Variants of a minibinder against ferrous iron transport protein A

The target is ferrous iron transport protein A from Bacillales.

Target sequence: MGRYSIPLSKCTSGDNVEVIEIAVEGVLRRRLLDLGFVKGAKVDVLQKSPLGDPVAYRVKGTIIALRQEESSKIFVTKCEEKRNDHI

Starting binder sequence: SFYLQKELVNLMKDLGKKYGKKKMAAVLRQVLKKMANKGLKIVFDGDEEEEDPTEEEVKIKFRDRVFLLGLIAKEKPQYFDELKKEILEEVKLQ

Here is the predicted structure of the unmutated complex.
């Protein structure tokens, strides 16, 4: 209950989350890591497609669309609102 | 903007009806590749060209590419005119 992660696929539009673990394997794993999808990375949940899948995310200015089979293997924690302190 | 997203999505859907989803899925893939080569940072499923997709896979690829391009128009409206131009030009090439 206390401190734990949830799959990225369970987050909703507008959520701001932080990557805890990436269990994606293979070529996609390497691509995600190269784009900055690493432990500690901040992810914004942008928008679901009309059928609910895929969902678009933003990581370090990159827009990435992932299907649930992929996003369910990325574990995140929701960021607290005090997270932003400038801009 | 939301308006730009809707306009681009409607354009791509209309072209899908006119030219078929198989052709337009390929067109939209090439547009995404061109925009990435120009420094627009995007990643989408199907970035790699593979195999012989089924009709259902083609429908999914078209839908997903329409979604992604529309979202780019919303989130990065400075690219709207270029996106529209590239789509229309690529349709003529294929």
């Amino acid at each position: 209950m206390g401190r734990y992660s949830i799959p990225l696929s369970k987050c909703t539009s507008g959520d701001n989350v932080e990557v805890i673990e990436i269990a994606v394997e293979g070529v996609l794993r390497r691509r995600l890591l190269d784009l900055g999808f690493v432990k500690g990375a901040k992810v914004d949940v942008l928008q679901k497609s009309p059928l609910g899948d895929p969902v678009a995310y933003r990581v370090k200015g990159t827009i990435i669309a992932l299907r649930q089979e992929e996003s369910s293997k990325i574990f995140v924690t929701k960021c607290e609102e005090k997270r932003n302190d400038h801009i | 903007s939301f308006y730009l997203q809707k306009e681009l999505v409607n354009l791509m859907k209309d072209l899908g009806k006119k030219y078929g989803k198989k052709k337009m899925a390929a067109v939209l893939r090439q547009v995404l590749k061109k925009m990435a080569n120009k420094g627009l940072k995007i990643v989408f499923d199907g970035d790699e060209e593979e195999e012989d997709p089924t009709e259902e896979e083609v429908k999914i690829k078209f839908r997903d590419r329409v979604f992604l391009l529309g979202l780019i128009a919303k989130e990065k409206p400075q690219y709207f005119d270029e996106l529209k131009k590239e789509i229309l030009e690529e349709v003529k090439l294929q």

All structures here are computed, and every verdict on binding is a prediction drawn from a modeled interface, not a measurement.

Mutant 1. What D45→I does is boost predicted binding, by a large margin. In the starting binder, loop residue D45 forms a salt bridge with target R67 but also lies near the like charge of target E70. Isoleucine instead rests against target L28, R31, L66 and E70, and its backbone hydrogen bonds to that of target A65. The neighboring binder residue F44 gains contact with target P54, A65 and R67, while binder D47 loses its salt bridge to target R31. Covering a partly nonpolar patch and relieving the repulsion probably outweigh the lost salt bridges. This mutant becomes the parent sequence, the best design so far and the base for further swaps.

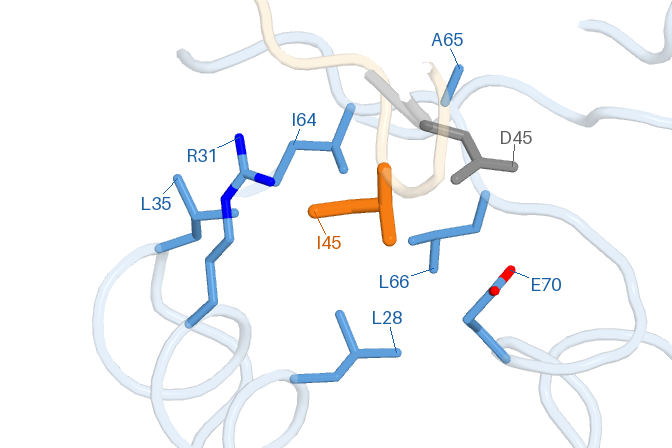
D45→I, with the old side chain in gray, the new one in orange, and target residues including L28, R31, L66 and E70 in blue. In every panel, a dashed line is a polar contact in that particular model; the text counts only contacts that most of the models share.

Mutant 2. Should the binder carry V43→L + D64→A, its affinity for the target is predicted to fall sharply. In the binder's first strand, leucine preserves valine's contact with target L35 and its backbone hydrogen bonds to target I63 and A65. In the third helix, alanine still touches target P54 but cannot replace the salt bridge from D64 to target R67. Binder E75 also loses contact with target L46. The missing charge pair is a plausible cause, although a poorer fit of leucine cannot be excluded. Neither swap is kept.

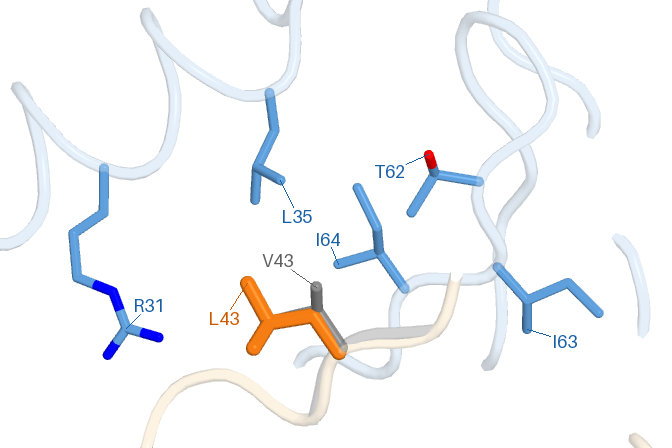
V43→L beside target R31, L35, T62, I63 and I64.

Mutant 3. The K41→G variant's modeled engagement with the target fades markedly. This binder loop position keeps its backbone hydrogen bond to target I63, but glycine has no side chain to lay against target T62. Farther away, binder Q5 loses its hydrogen bond to target Q47, and binder L71 and E75 both part from target L46. Lost packing and a more flexible backbone may together loosen this side of the interface. The parent sequence retains K41.

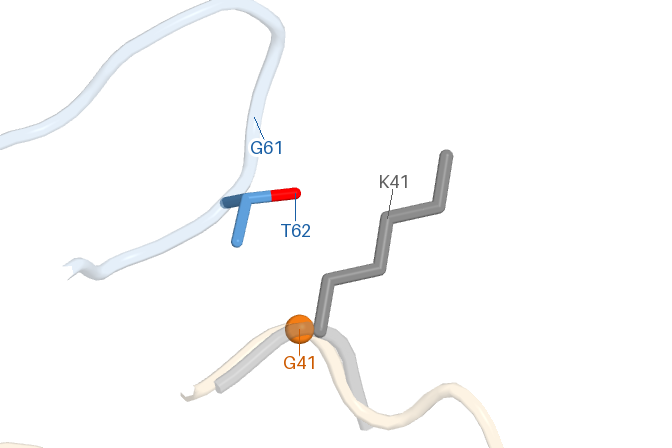
K41→G beside target G61 and T62.

Mutant 4. For F44→M + R63→E, the predicted binding verdict is favorable. In the binder's first strand, methionine keeps phenylalanine's contact with target A65 but gives up those with P54 and R67. In the third helix, glutamate lies against target L51 as arginine did, and binder D64 no longer touches target P54. These contacts do not explain the gain, and neither swap can be credited alone. Both enter the parent sequence.

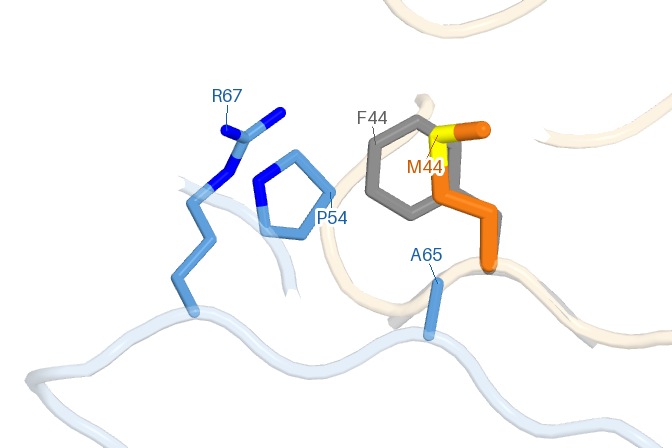
F44→M beside target P54, A65 and R67.

Mutant 5. With the parent sequence as the baseline, M44→V + F67→L greatly lowers predicted affinity. Before the swaps, binder M44 touches target A65, and F67, in the binder's third helix, sits among target Q47, K48, S49, P54 and A56. The mutant cannot be placed reliably on the target, so its contacts are unknown. Removing the broad aromatic ring is a reasonable suspect, but the strand swap may also contribute. Both are discarded.

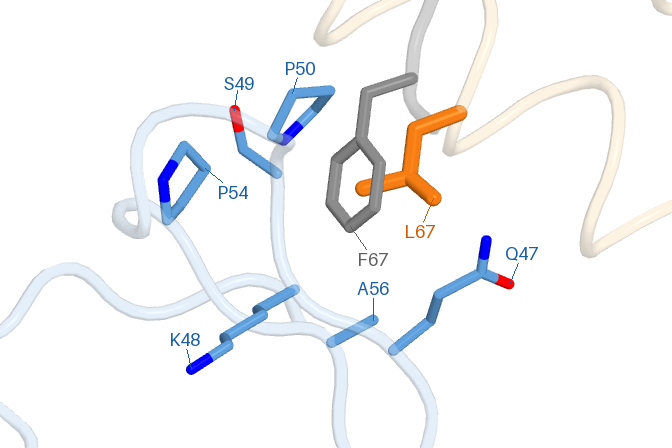
F67→L with target Q47, K48, S49, P50, P54 and A56.

Mutant 6. The effect of Q5→H is to reduce predicted binding. Glutamine, in the binder's first helix, hydrogen bonds to target Q47, whereas histidine only grazes that residue. The stiffer ring presumably cannot put a donor or acceptor where the flexible amide does. The parent sequence keeps Q5.

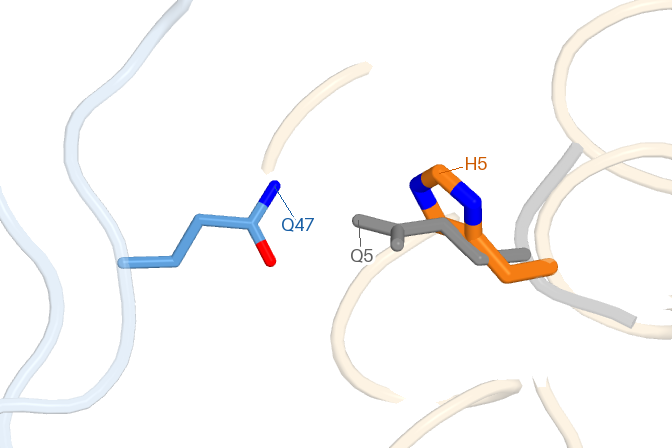
Q5→H beside target Q47.

Mutant 7. Should the binder carry L71→E, its affinity is expected to drop steeply. Leucine extends from the binder's third helix onto target L46 and Q47. Glutamate finds no lasting partner, the binder shifts on the target, and the hydrogen bond from binder Q5 to target Q47 disappears. The likely reason is the cost of burying a carboxylate where a nonpolar side chain had packed. The swap is not retained.

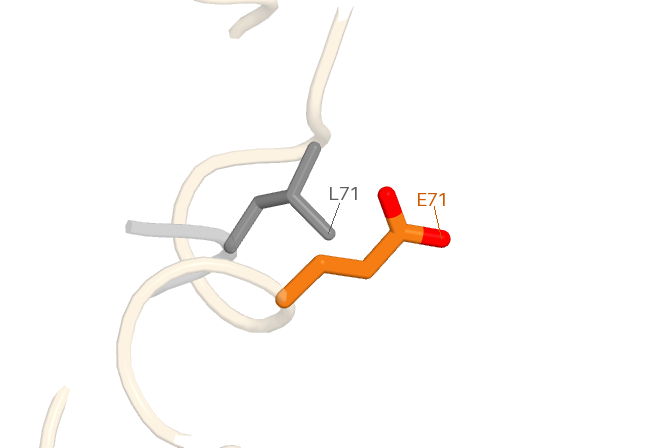
L71→E, with the old binder overlaid on the new pose and no target residue near enough to be drawn.

Mutant 8. The K41→E + E75→D variant's computed engagement with the target weakens greatly. Binder E41 keeps lysine's packing on target T62 and its backbone bond to target I63, and adds a hydrogen bond to T62. In the third helix, D75 still pairs with target R58 and touches I63, but it no longer reaches target L46. Either the charge reversal or the shorter acid could be responsible, and the modest contact changes do not account for so large a loss. The parent sequence is unchanged.

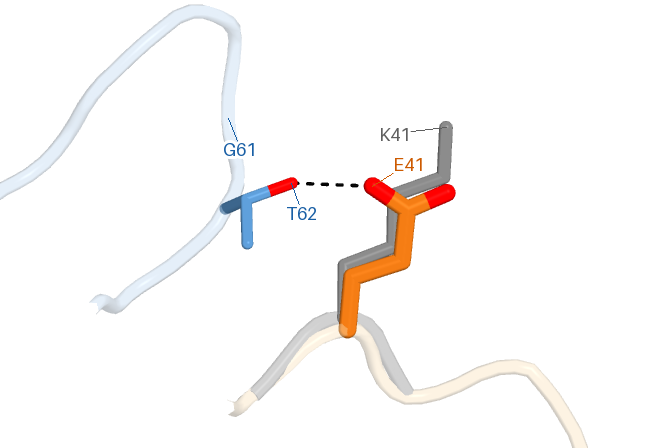
K41→E beside target G61 and T62.

Mutant 9. For V43→W, the predicted binding verdict is unfavorable. Like valine, tryptophan touches target L35 and leaves the binder strand bonded to the backbone of target I63 and A65. Nearby, however, binder I45 loses contact with target R31. The bulky indole may disturb neighboring packing without finding new partners of its own. Valine stays.

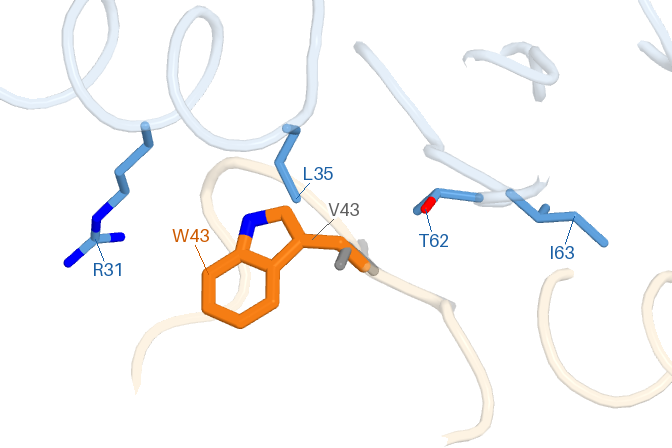
V43→W beside target R31, L35, T62 and I63.

Mutant 10. Relative to the parent sequence, V43→E + D64→I lowers modeled affinity by a wide margin. Binder E43 retains the strand contacts and adds a salt bridge to target R31, while I64 trades the salt bridge with target R67 for contact with target P54. That proline also gains binder M44 as a partner and loses binder F67. The new charge pair evidently does not compensate, perhaps because it puts an acid beside nonpolar target L35, or because the bridge to R67 matters more. Neither swap is carried forward.

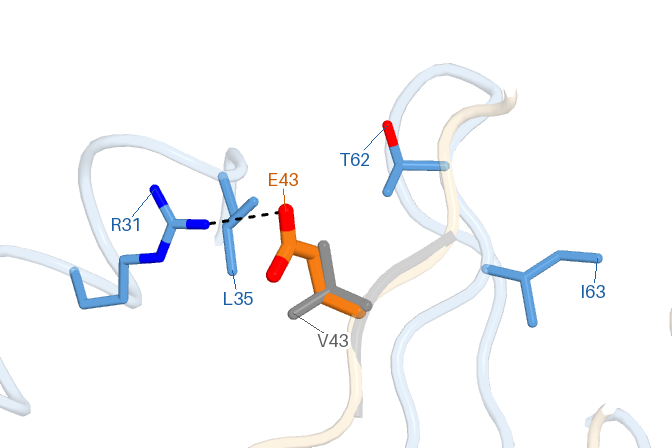
V43→E beside target R31, L35, T62 and I63.

Mutant 11. What K41→R does, essentially, is leave predicted binding as it was. Arginine preserves the binder loop's packing on target T62 and its backbone bond to target I63. It adds a hydrogen bond to T62, with no evident benefit. In this background, either long, positively charged side chain appears to serve. The parent sequence keeps lysine.

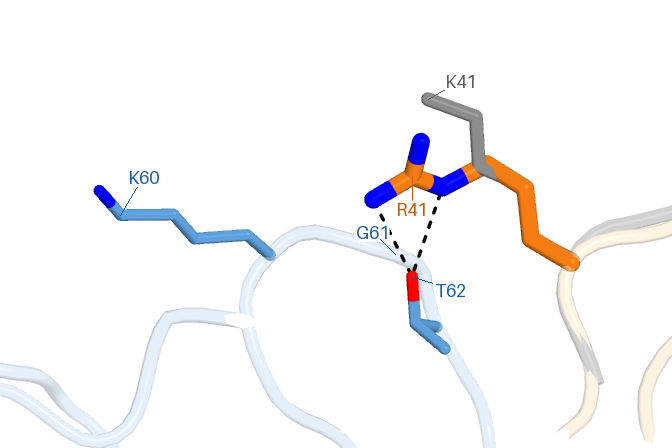
K41→R beside target K60, G61 and T62.

Mutant 12. Should the binder carry F67→T, its predicted affinity falls sharply. Phenylalanine spans target Q47, K48, S49, P54 and A56, of which threonine reaches only S49. Binder D64 regains contact with target P54, but binder E63 comes away from target L51. A small polar side chain probably leaves much of the ring's site unfilled, and its β-branching is also less suited to a helix. The swap is dropped.

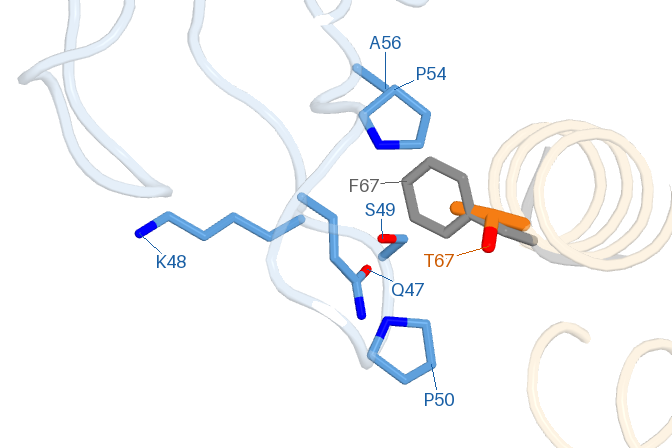
F67→T with target Q47, K48, S49, P50, P54 and A56.

Mutant 13. The K21→L + I45→A variant's engagement with the target is predicted to fade substantially. Position 21, in the binder's second helix, makes no consistent target contact as either residue. Binder A45 still touches target L28, L66 and E70 and bonds to the backbone of target A65, but it falls short of target R31. Poorer filling of this patch is the more direct explanation, though an effect of K21→L on the binder's fold remains possible. The parent sequence stands.

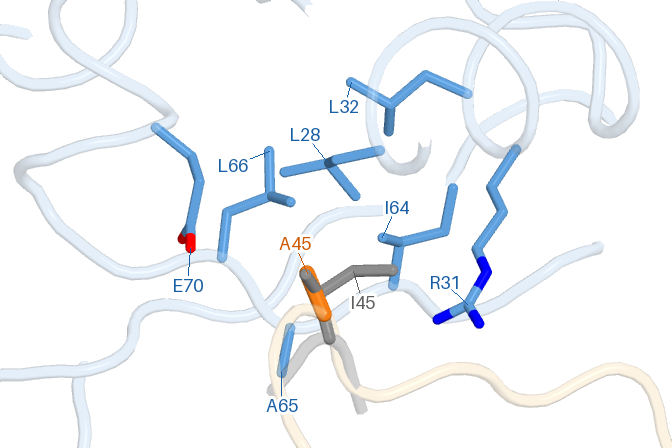
I45→A among target residues including L28, R31, L66 and E70.

Mutant 14. For L68→F, the computed binding verdict is favorable. Leucine, in the binder's third helix, only brushes target I63, whereas phenylalanine settles against both I63 and A65. Contacts also form between binder K41 and target G61, binder D64 and target P54, and binder L71 and target A56. The larger ring seems to fill a gap over the nonpolar face of the target strand and to seat the helix more closely. L68→F joins the parent sequence.

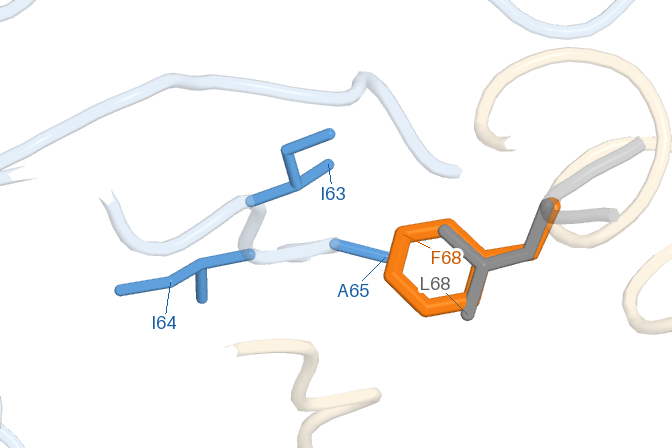
L68→F beside target I63, I64 and A65.

Mutant 15. With the new parent sequence as the baseline, D64→N + F68→V lowers predicted affinity. Asparagine stays against target P54 but, being neutral, forms no salt bridge with target R67. Valine leaves target I63 and scarcely reaches A65. Binder I42 picks up contact with target I63, while binder M44 and L71 lose target A65 and A56, respectively. Each swap removes a plausibly useful interaction, so the loss cannot be assigned to one. Neither is kept.

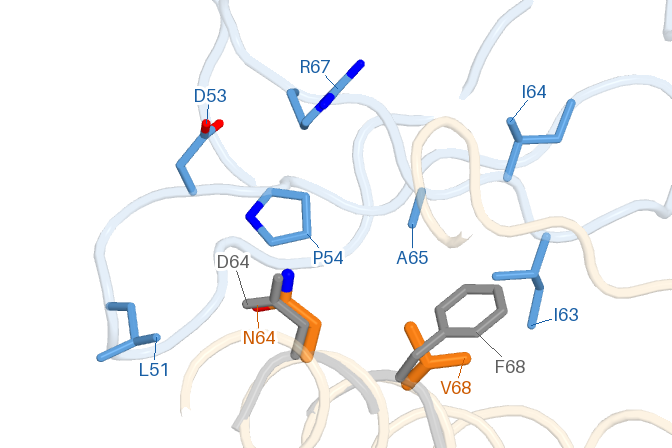
D64→N + F68→V with target residues including P54, I63, A65 and R67.

Mutant 16. The effect of F67→Y is to leave modeled binding about where it was. Tyrosine still packs against target Q47, K48, S49 and P54, adds P50, and hydrogen bonds to the backbone of target Q47 and A56. Its ring no longer packs against A56, and binder D64 loses contact with target P54. The site appears to accept either aromatic residue, with the new bonds perhaps only repaying the cost of removing water from the hydroxyl. The parent sequence retains phenylalanine.

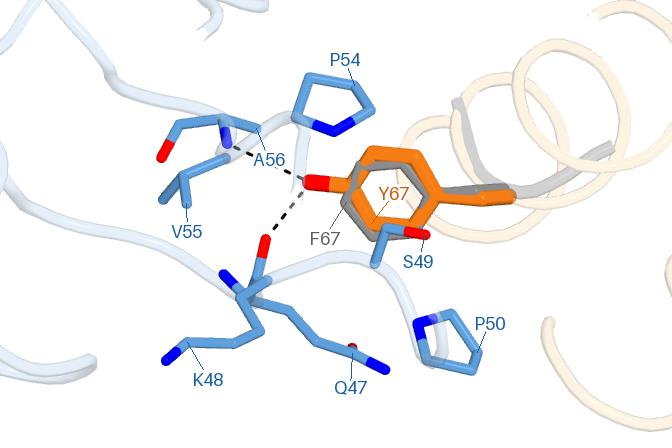
F67→Y among target residues including Q47, S49, P50, P54 and A56.

Mutant 17. Should the binder carry Q5→I + K41→R, its affinity is expected to fall a long way. Isoleucine loses the hydrogen bond to target Q47 and makes no stable contact in its place. Arginine keeps the backbone bond to target I63 and the packing on T62, and hydrogen bonds to T62 and the backbone of target K60, but it leaves target G61. Binder D64, F67 and F68 lose target P54, A56 and I63, respectively. Because K41→R alone is neutral in mutant 11, suspicion falls on Q5→I, although that comparison involves an earlier parent sequence. Both swaps are set aside.

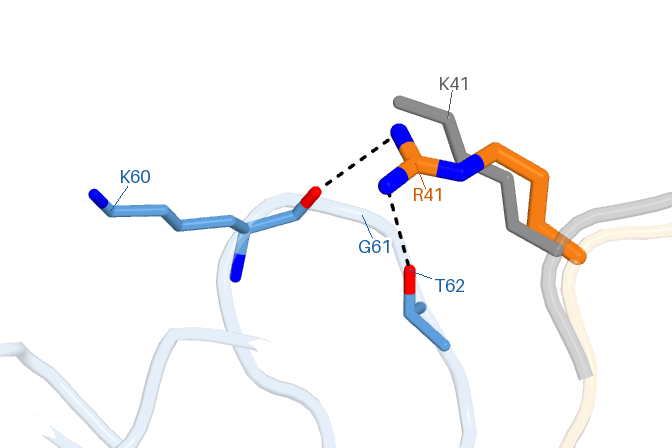
K41→R with target K60, G61 and T62.

Mutant 18. The F67→Q variant's predicted engagement with the target fades. Glutamine touches only target P50, giving up the ring's contacts with target Q47, K48, S49, P54 and A56. Binder F68 takes over from L71 against target A56, and binder E63 loses target L51. A flexible amide is apparently a poor substitute for a flat aromatic surface here. F67 remains in place.

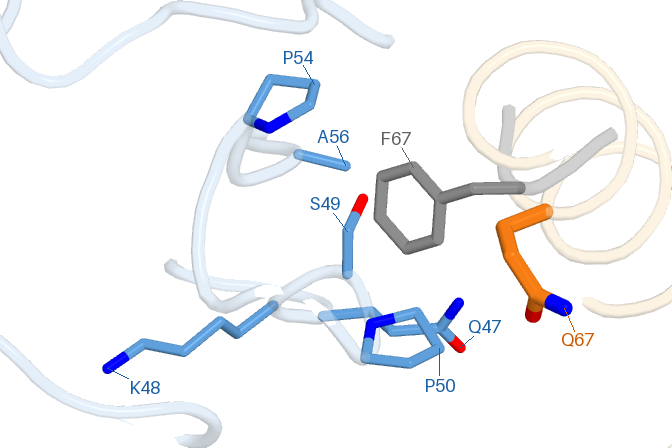
F67→Q with target Q47, K48, S49, P50, P54 and A56.

Mutant 19. For F68→P, the predicted binding verdict is strongly unfavorable. Proline gives up the ring's packing on target I63 and A65 and has no persistent target partner. Binder D64, E75 and K76 also lose target P54, L46 and I63, respectively. Proline lacks the backbone amide hydrogen that a helix needs, so distortion of the third helix probably compounds the loss of the ring. The swap is not adopted.

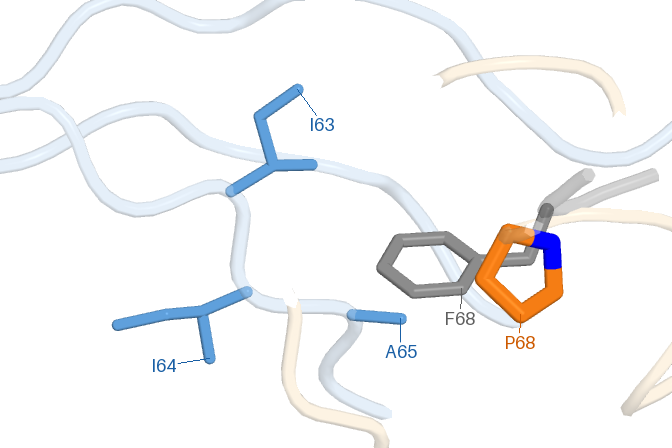
F68→P beside target I63, I64 and A65.

The best design overall is mutant 14, which carries F44→M + D45→I + R63→E + L68→F relative to the start. It is predicted to bind far better than the starting binder, and its interface is modeled with confidence.

Final binder sequence: SFYLQKELVNLMKDLGKKYGKKKMAAVLRQVLKKMANKGLKIVMIGDEEEEDPTEEEVKIKFEDRVFFLGLIAKEKPQYFDELKKEILEEVKLQ

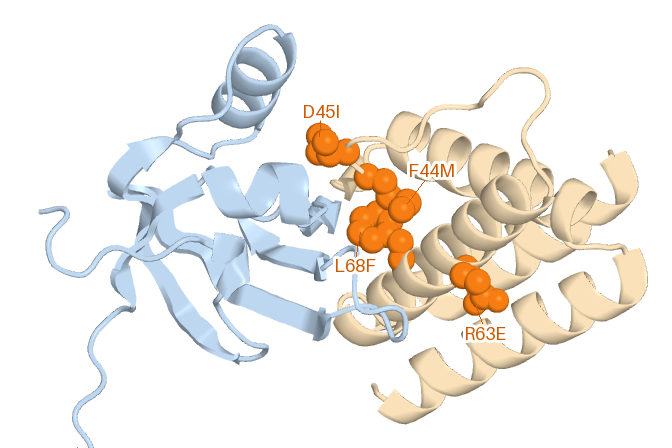
The whole final complex, with the target in pale blue, the binder in pale orange, and the side chains that differ from the start as orange spheres.

Against this target, the predictions favor a binder that pairs a short strand with the backbone of target I63 and A65 and lays a helix across the adjoining surface. Along the strand and its flanking loops, they favor a long, basic side chain at binder position 41 against target T62, a compact valine at 43 against target L35, and a substantial nonpolar residue such as isoleucine at 45, among target L28, R31 and L66. Binder M44 and E63 are supported only as a pair.

On the third helix, the predictions favor phenylalanine or tyrosine at position 67 beside target Q47, S49 and P54, phenylalanine at 68 over target I63 and A65, and leucine at 71 against target L46. Around this nonpolar core, they favor binder Q5 as a hydrogen-bond partner for target Q47. They are also consistent with keeping binder D64 and E75 opposite target R67 and R58, although those acids are changed only alongside other swaps. They disfavor histidine at binder position 5, glycine at 41, tryptophan at 43, aspartate at 45, nonaromatic polar residues at 67, proline at 68 and glutamate at 71. An added hydrogen bond or salt bridge is not enough to forecast improvement, and the clearest predicted gains from single swaps accompany fuller nonpolar packing.